Interviewer: A leucine surrounded by polar and charged neighbors marks this helical site on nicotinamide riboside kinase from Polynucleobacter. The target sequence is: MTHVLKIAIIGAECTGKTTLAKDLTEAFKKDYPSAFVSEYLRTFVDQEKRTPKSEEQINIALTQKAAEKDTAKELIEANPEAAVVLLFCDTAPLLTSIYSEVVFAGSNAGLKEIAHNHDYDLTLFTQVDFPWIEDGMQRDGPVAQTKVHYRLKARLDELKIPYEPISGIPSERVKKTQKIIRSLLLKLQN

The binder, a nanobody numbered sequentially along its chain, starts as: QVQLVESGGGLVQAGGSLRLSCAASGFTSNTYIVNWFRRAPGKEREFVAAIFLRSGNTFYTDSVQGRFTISRDHAKNTVSLQMNSLRPEDTAVYYCAANNINSKRFALYWGQGTRVTVSA

The two are predicted to dock like this:
């Protein structure tokens, strides 16, 4: 039975979340079947040029989880001899729920229920590091970034979700995170 | 054009069962998520259950977990919601909704709703 090691990378916008997810996927592909799952909320905002309505937020979160399951299934089917496959998820519904509270100015009990079913083997929390760099379409600015960061930290602590804070320049982030993931992989193989 | 038509609503006593259907047309692929939402009198619409048509994977809101079952019938292009152990709190208009996870343009399609009344 192939084990899917599912890793969530969460953090405020412009904290290097997507870069870390892509870098880790590339770093591990040499040794393990690995795939990246991109953030569907970004796709929505890029297409619709607006914040999602309540029911749309639920469906965005469900679409994210569907993409995770589909990607994992494809990895397993393509690698029938693999004992472990790695899934690097750029976001989780938990982060979507924080954006709903802070940026979309809404309350969404259904989204919170989905978000609280946080089913990842490892949660990486990208820290707010400077310099602040504009990278195209932004959902928030420096003030909203700070609010999202601390609301997310508070929610992780409230729900008792273990996480690894990740900071530093990209190479340092990858090096630290590789050590964490390889330690976890060693435990699964023994 | 995607169209969704709900059916199967009605009056039922508490503890009873009811099966809702959502007849879908215009799906261009198997990459749709089909959802059930409900709106109780005086309340906002809330999520009930979802099924991912490609994988068959399901998700349920906590209050219906273990009592409701969402399922698909590929041959009839329908999604059903089997509702068991019904409670007066399940009284609502139930809506079918769908989106294509692979579409370049997000669209959430809605049915007209079907009324479910659970009497004490």
């Amino acid at each position: 039975m192939t084990h899917v090691l599912k890793i969530a990378i969460i953090g405020a916008e412009c904290t290097g979340k997507t870069t870390l997810a892509k870098d880790l996927t590339e770093a591990f592909k040499k040794d393990y079947p690995s795939a990246f799952v991109s953030e569907y909320l970004r796709t929505f905002v890029d297409q619709e040029k607006r914040t999602p309505k309540s029911e749309e937020q639920i469906n965005i979160a469900l679409t994210q989880k569907a993409a995770e399951k589909d990607t994992a299934k494809e990895l397993i089917e393509a690698n029938p001899e693999a004992a472990v496959v790695l899934l690097f998820c750029d976001t989780a519904p938990l982060l979507t729920s924080i954006y709903s509270e802070v940026v979309f100015a809404g309350s969404n009990a259904g989204l919170k229920e989905i978000a609280h079913n946080h089913d990842y083997d490892l949660t990486l929390f990208t820290q707010v590091d400077f310099p602040w760099i504009e990278d195209g379409m932004q959902r928030d600015g420096p003030v909203a970034q700070t609010k999202v960061h601390y609301r997310l930290k508070a929610r992780l602590d409230e729900l008792k979700i273990p996480y690894e804070p990740i900071s530093g320049i990209p190479s340092e982030r990858v090096k630290k995170t590789q050590k964490i993931i390889r330690s976890l992989l060693l435990k699964l193989q023994n | 054009q995607v169209q969704l038509v709900e059916s199967g609503g009605g009056l039922v006593q508490a503890g009873g069962s009811l099966r809702l259907s959502c007849a879908a047309s215009g799906f261009t692929s198997n990459t749709y998520i089909v959802n059930w939402f409900r709106r109780a009198p005086g309340k906002e619409r809330e999520f009930v259950a979802a099924i991912f048509l490609r994988s068959g994977n399901t998700f349920y809101t906590d209050s219906v977990q273990g009592r409701f079952t969402i399922s698909r019938d590929h041959a009839k292009n329908t999604v059903s919601l089997q509702m068991n152990s019904l409670r007066p709190e399940d009284t609502a208009v139930y809506y079918c909704a769908a989106n294509n996870i692979n579409s370049k343009r997000f669209a959430l399609y809605w049915g007209q709703g079907t009324r479910v009344t659970v009497s004490a």

How do they meet?

Designer: Binder I33, F47, F52 and F59 gather around that leucine, target L62, while CDR3, the third binding loop, reaches target Y40, F44 and E56. All structures and binding effects here are computed predictions, with no experimental measurements behind them.

Interviewer: Each trial modifies the best binder so far, the parent sequence. Which way does A to K at position 50 shift affinity?

Designer: Likely downward. A50 in CDR2 only grazes target L62, and the variant has no reliable modelled placement. A long, charged side chain probably fits poorly beside that leucine.

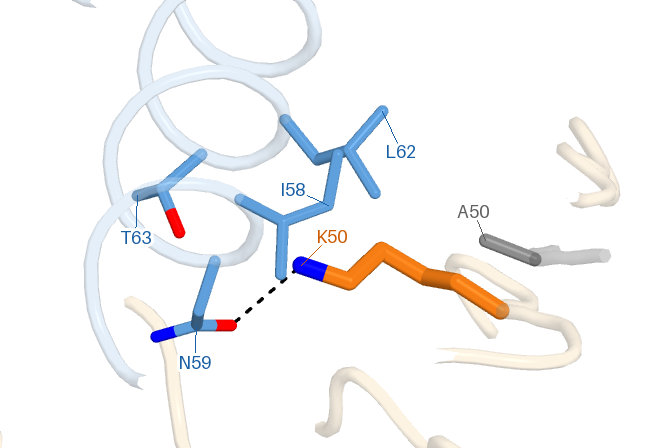
A to K at position 50, with the old side chain gray, the new orange, and target I58, N59, L62 and T63 blue. The close-ups each come from a single predicted structure, whose polar contacts are dashed; the text follows the consensus of the predictions, so the two can differ.

Interviewer: Assume T to N at position 31 and L to V at position 53. Does binding drop?

Designer: No, it's predicted to rise, and both enter the parent sequence. In CDR1, N31 brushes target D70, where threonine has no steady contact. Position 53 in CDR2 stays unengaged, while binder R105 gains a salt bridge to target E48. Neither substitution can take sole credit.

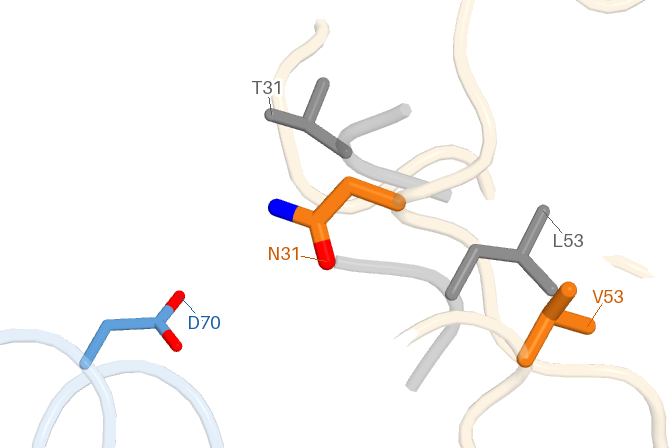
T to N at position 31 and L to V at position 53, with target D70.

Interviewer: With I to H at position 101 and R to A at position 105, is binding tighter or looser?

Designer: Much looser, in the prediction. In the parent sequence, these CDR3 residues rest against target A66 and pair with target E48, respectively. The variant cannot be placed confidently, and either loss could matter.

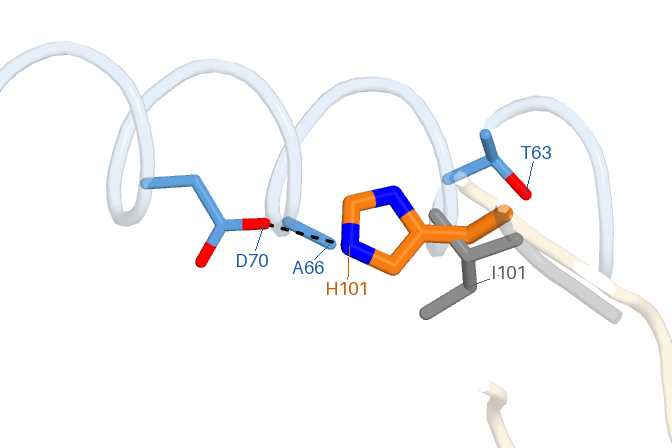
I to H at position 101, with target T63, A66 and D70.

Interviewer: What is expected from L to I at position 108?

Designer: Binding is likely greatly impaired. L108 in CDR3 lies against target E55 and E56. Isoleucine branches nearer the backbone and may spoil that fit, though no dependable structure shows how.

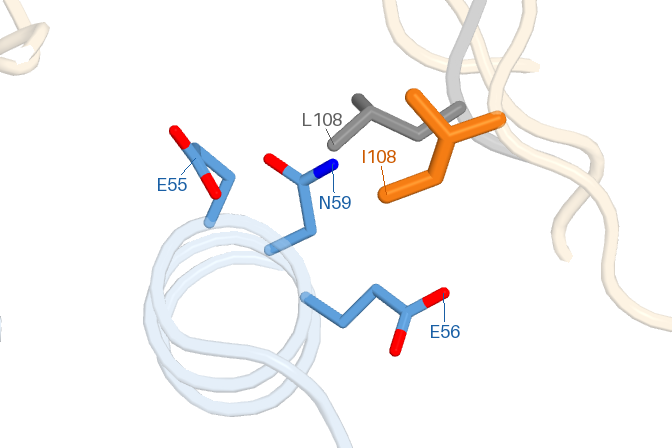
L to I at position 108, with target E55, E56 and N59.

Interviewer: What would you anticipate from N to Q at position 35 with L to K at position 108?

Designer: A steep predicted decline, with no trustworthy arrangement. Binder N35 hydrogen-bonds to target N59, and the longer glutamine may overshoot. Lysine also replaces the leucine lying against target E55 and E56, so the causes are entangled.

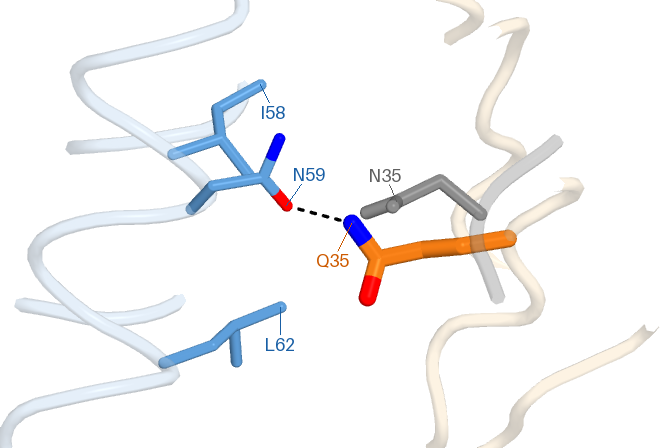
N to Q at position 35, with target I58, N59 and L62.

Interviewer: What's the outcome of N to D at position 99 with L to Y at position 108?

Designer: A large reduction in predicted binding, leaving the new contacts uncertain. N99 in CDR3 touches target N59 and hydrogen-bonds to T63. Aspartate loses the amide's hydrogen-bond donor, and tyrosine may be too bulky for leucine's place.

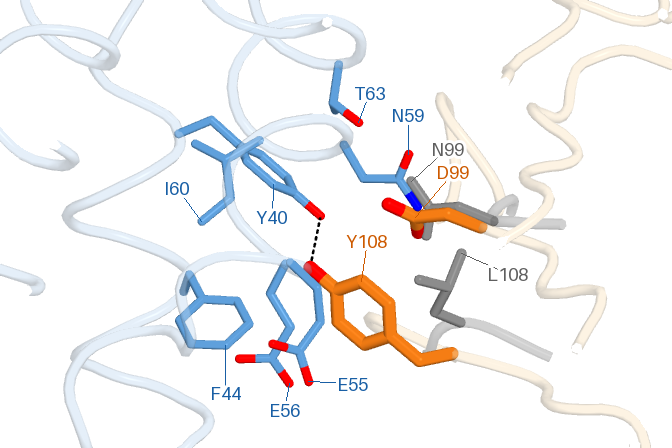
N to D at position 99 and L to Y at position 108, with target E55, E56, N59 and T63.

Interviewer: Which way does affinity move with K to H at position 104 and L to R at position 108?

Designer: Likely sharply downward, without a credible bound structure. Binder K104 holds target Q47 through its backbone, which histidine could also do. Suspicion falls on losing L108, even though arginine complements the nearby target glutamates in charge.

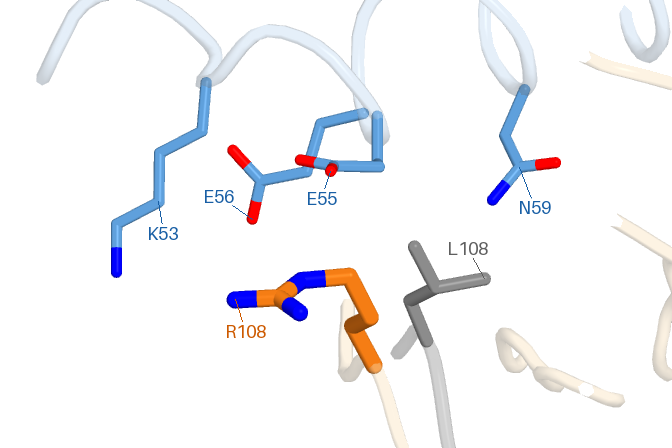
L to R at position 108, with target K53, E55, E56 and N59.

Interviewer: Assume R to Y at position 105. Does binding drop?

Designer: Yes, it's predicted to drop. The variant's placement is uncertain, but neutral tyrosine cannot reproduce arginine's salt bridge to target E48, a plausible cost.

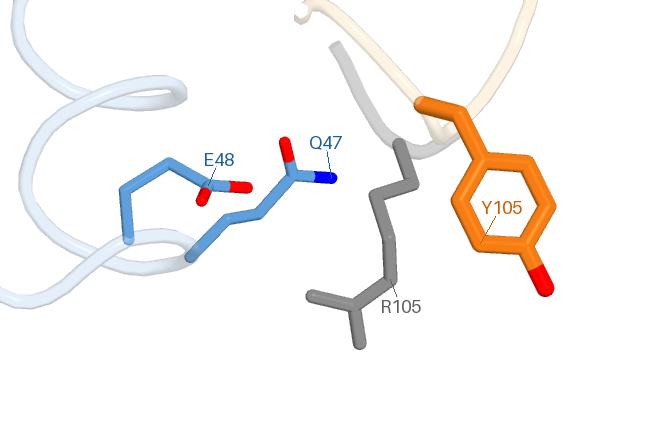
R to Y at position 105, overlaid on the parent's pose, with target Q47 and E48.

Interviewer: Does N to D at position 57 make a tighter or looser binder?

Designer: A much tighter one, by prediction, and it becomes the parent sequence. Asparagine in CDR2 merely rests against target K69, whereas aspartate forms a salt bridge. It adds complementary charge with almost no change in shape, which probably explains the gain.

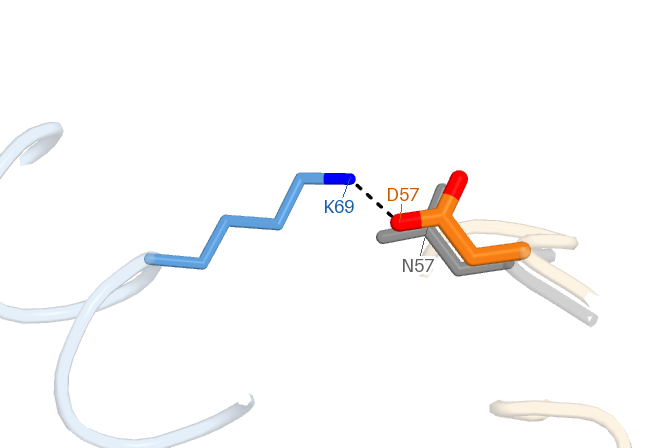
N to D at position 57, with target K69.

Interviewer: What is expected from D to T at position 57 with F to E at position 106?

Designer: Binding is likely severely impaired. Threonine touches target K69 without the salt bridge. F106 in CDR3 nestles against target Y40, F44, E56 and N59, whereas glutamate only skims Y40, Q47 and E48. Both losses may contribute.

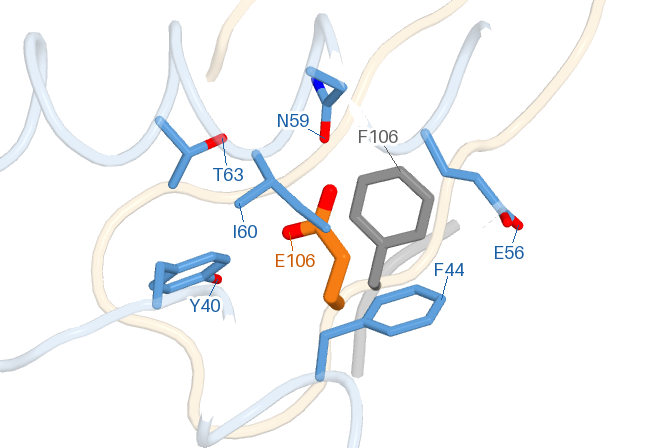
F to E at position 106, with target Y40, F44, E56 and N59.

Interviewer: What would you anticipate from F to L at position 52?

Designer: A predicted improvement, which is carried forward. Leucine keeps this CDR2 position's contacts with target L62 and A66 and adds K65, while binder D57 gains packing against target K69. The smaller hydrophobic side chain seems to fit the helix better.

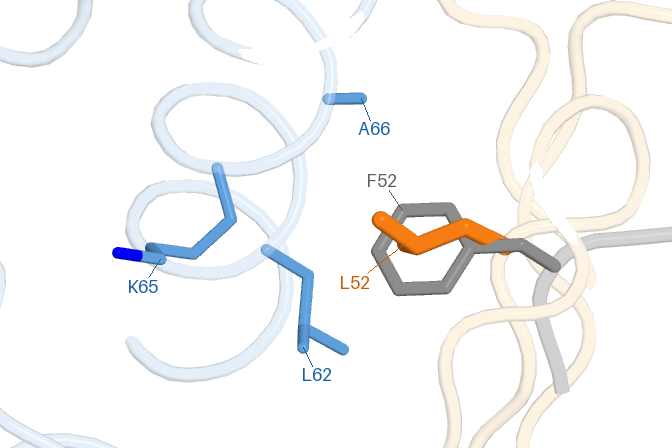
F to L at position 52, with target L62, K65 and A66.

Interviewer: What's the outcome of S to T at position 55 with F to R at position 59?

Designer: A reduction in modelled binding. In CDR2, threonine loses serine's contact with target K69. Arginine pairs with target E113 and still touches I114, but gives up the ring's packing on L62 and K65. The new salt bridge apparently cannot cover the combined losses.

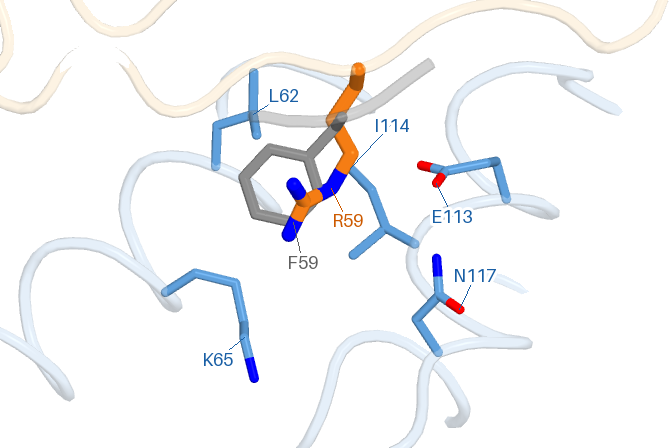
F to R at position 59, with target L62, K65, E113 and I114.

Interviewer: Which way does F to G at position 106 shift affinity?

Designer: Likely downward. The ring's contacts with target F44, E56 and N59 disappear. The loop gains backbone hydrogen bonds to target Q47 and E48, seemingly an inadequate replacement.

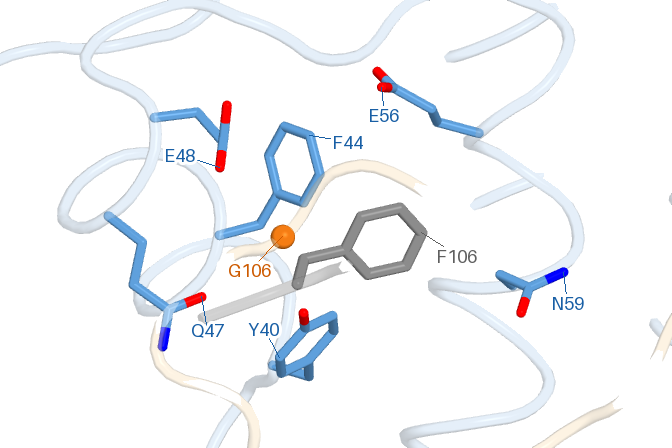
F to G at position 106, with target F44, Q47, E48, E56 and N59.

Interviewer: Assume N to A at position 102. Does binding drop?

Designer: No, it's predicted to stay about level. Neither residue makes a lasting target contact from this CDR3 position, and the parent sequence stands.

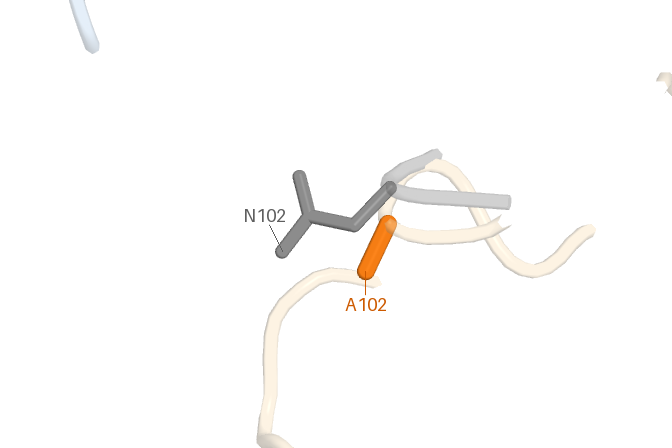
N to A at position 102, with no target residue close enough to draw.

Interviewer: Is binding tighter or looser with K to V at position 104?

Designer: Neither; predicted affinity roughly matches the parent sequence, which keeps lysine. The hydrogen bond to target Q47 uses the binder's backbone and survives the substitution.

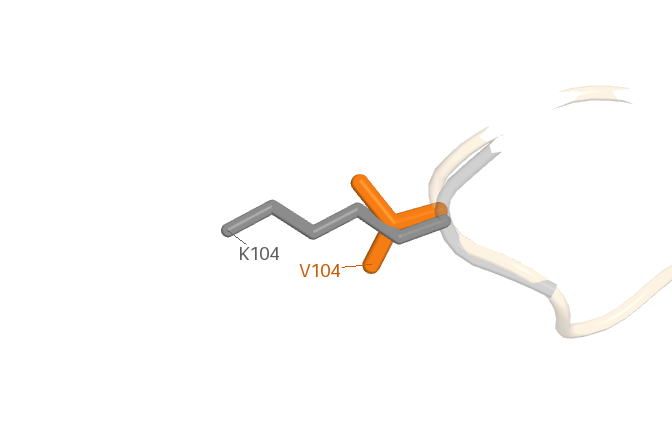
K to V at position 104, with no target residue close enough to draw.

Interviewer: What is expected from A to I at position 50?

Designer: Binding is likely impaired. Where alanine just brushes target L62, isoleucine presses on I58 and L62, but neighboring binder residues lose packing against target K65 and K69. As with lysine, extra bulk may disturb how CDR2 sits.

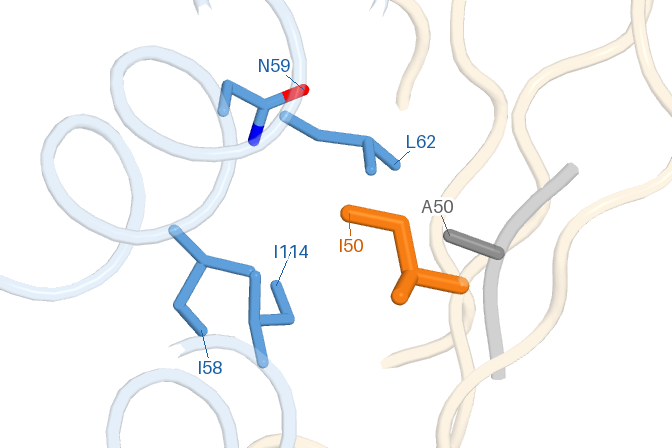
A to I at position 50, with target I58, N59, L62 and I114.

Interviewer: What would you anticipate from F to W at position 106?

Designer: A predicted decline. Tryptophan retains target F44 and E56 but trades N59 for Y40, and binder R105 loses its salt bridge to target E48. The larger ring may displace the loop.

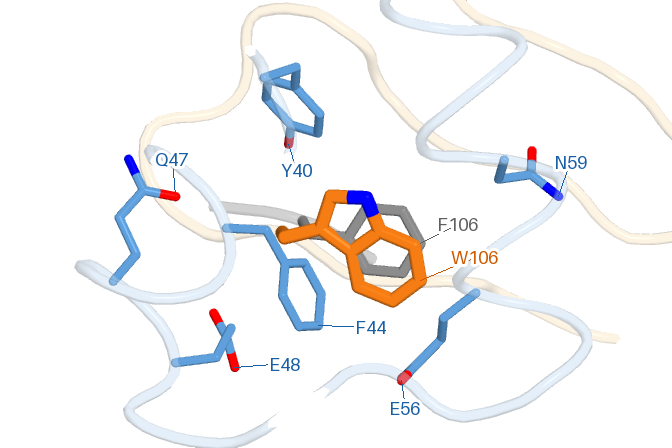
F to W at position 106, with target Y40, F44, E48, E56 and N59.

Interviewer: What's the outcome of K to W at position 104 with R to K at position 105?

Designer: No meaningful predicted shift, so neither is kept. W104 preserves the backbone bond to target Q47. K105 only grazes target Q47 and E48, suggesting arginine's salt bridge is dispensable here, perhaps because positive charge remains.

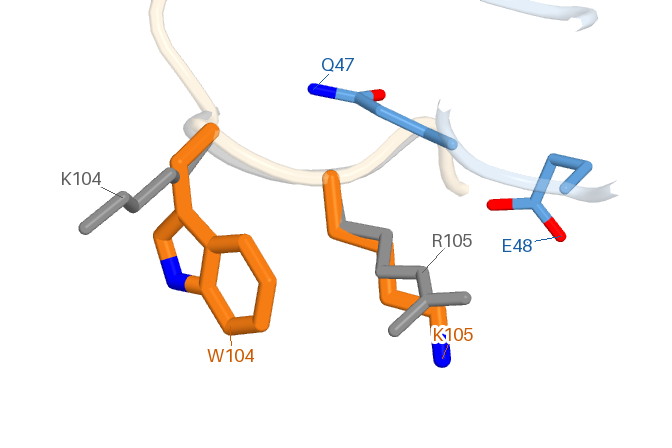
K to W at position 104 and R to K at position 105, with target Q47 and E48.

Interviewer: Which design comes out best overall?

Designer: The one carrying N31, L52, V53 and D57, predicted to bind far better than the start: QVQLVESGGGLVQAGGSLRLSCAASGFTSNNYIVNWFRRAPGKEREFVAAILVRSGDTFYTDSVQGRFTISRDHAKNTVSLQMNSLRPEDTAVYYCAANNINSKRFALYWGQGTRVTVSA

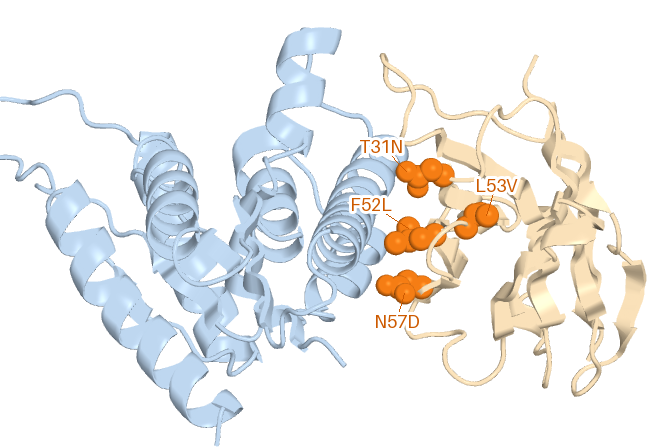
The final complex, with the target pale blue, the binder pale orange, and side chains differing from the start as orange spheres.

Interviewer: What does this target want from a binder?

Designer: The predictions favor aspartate at binder position 57, facing target K69, and a fitted hydrophobic surface around target L62: leucine at 52, a small alanine at 50 and probably phenylalanine at 59. Binder asparagines 31, 35 and 99 supply hydrogen bonds, though none is tested alone.

In CDR3, they favor phenylalanine at 106, leucine at 108 and probably a positive charge at 105, while 102 and 104 tolerate change. They argue against enlarging 50, resizing 106, or trading close packing for charge simply because a target glutamate is nearby.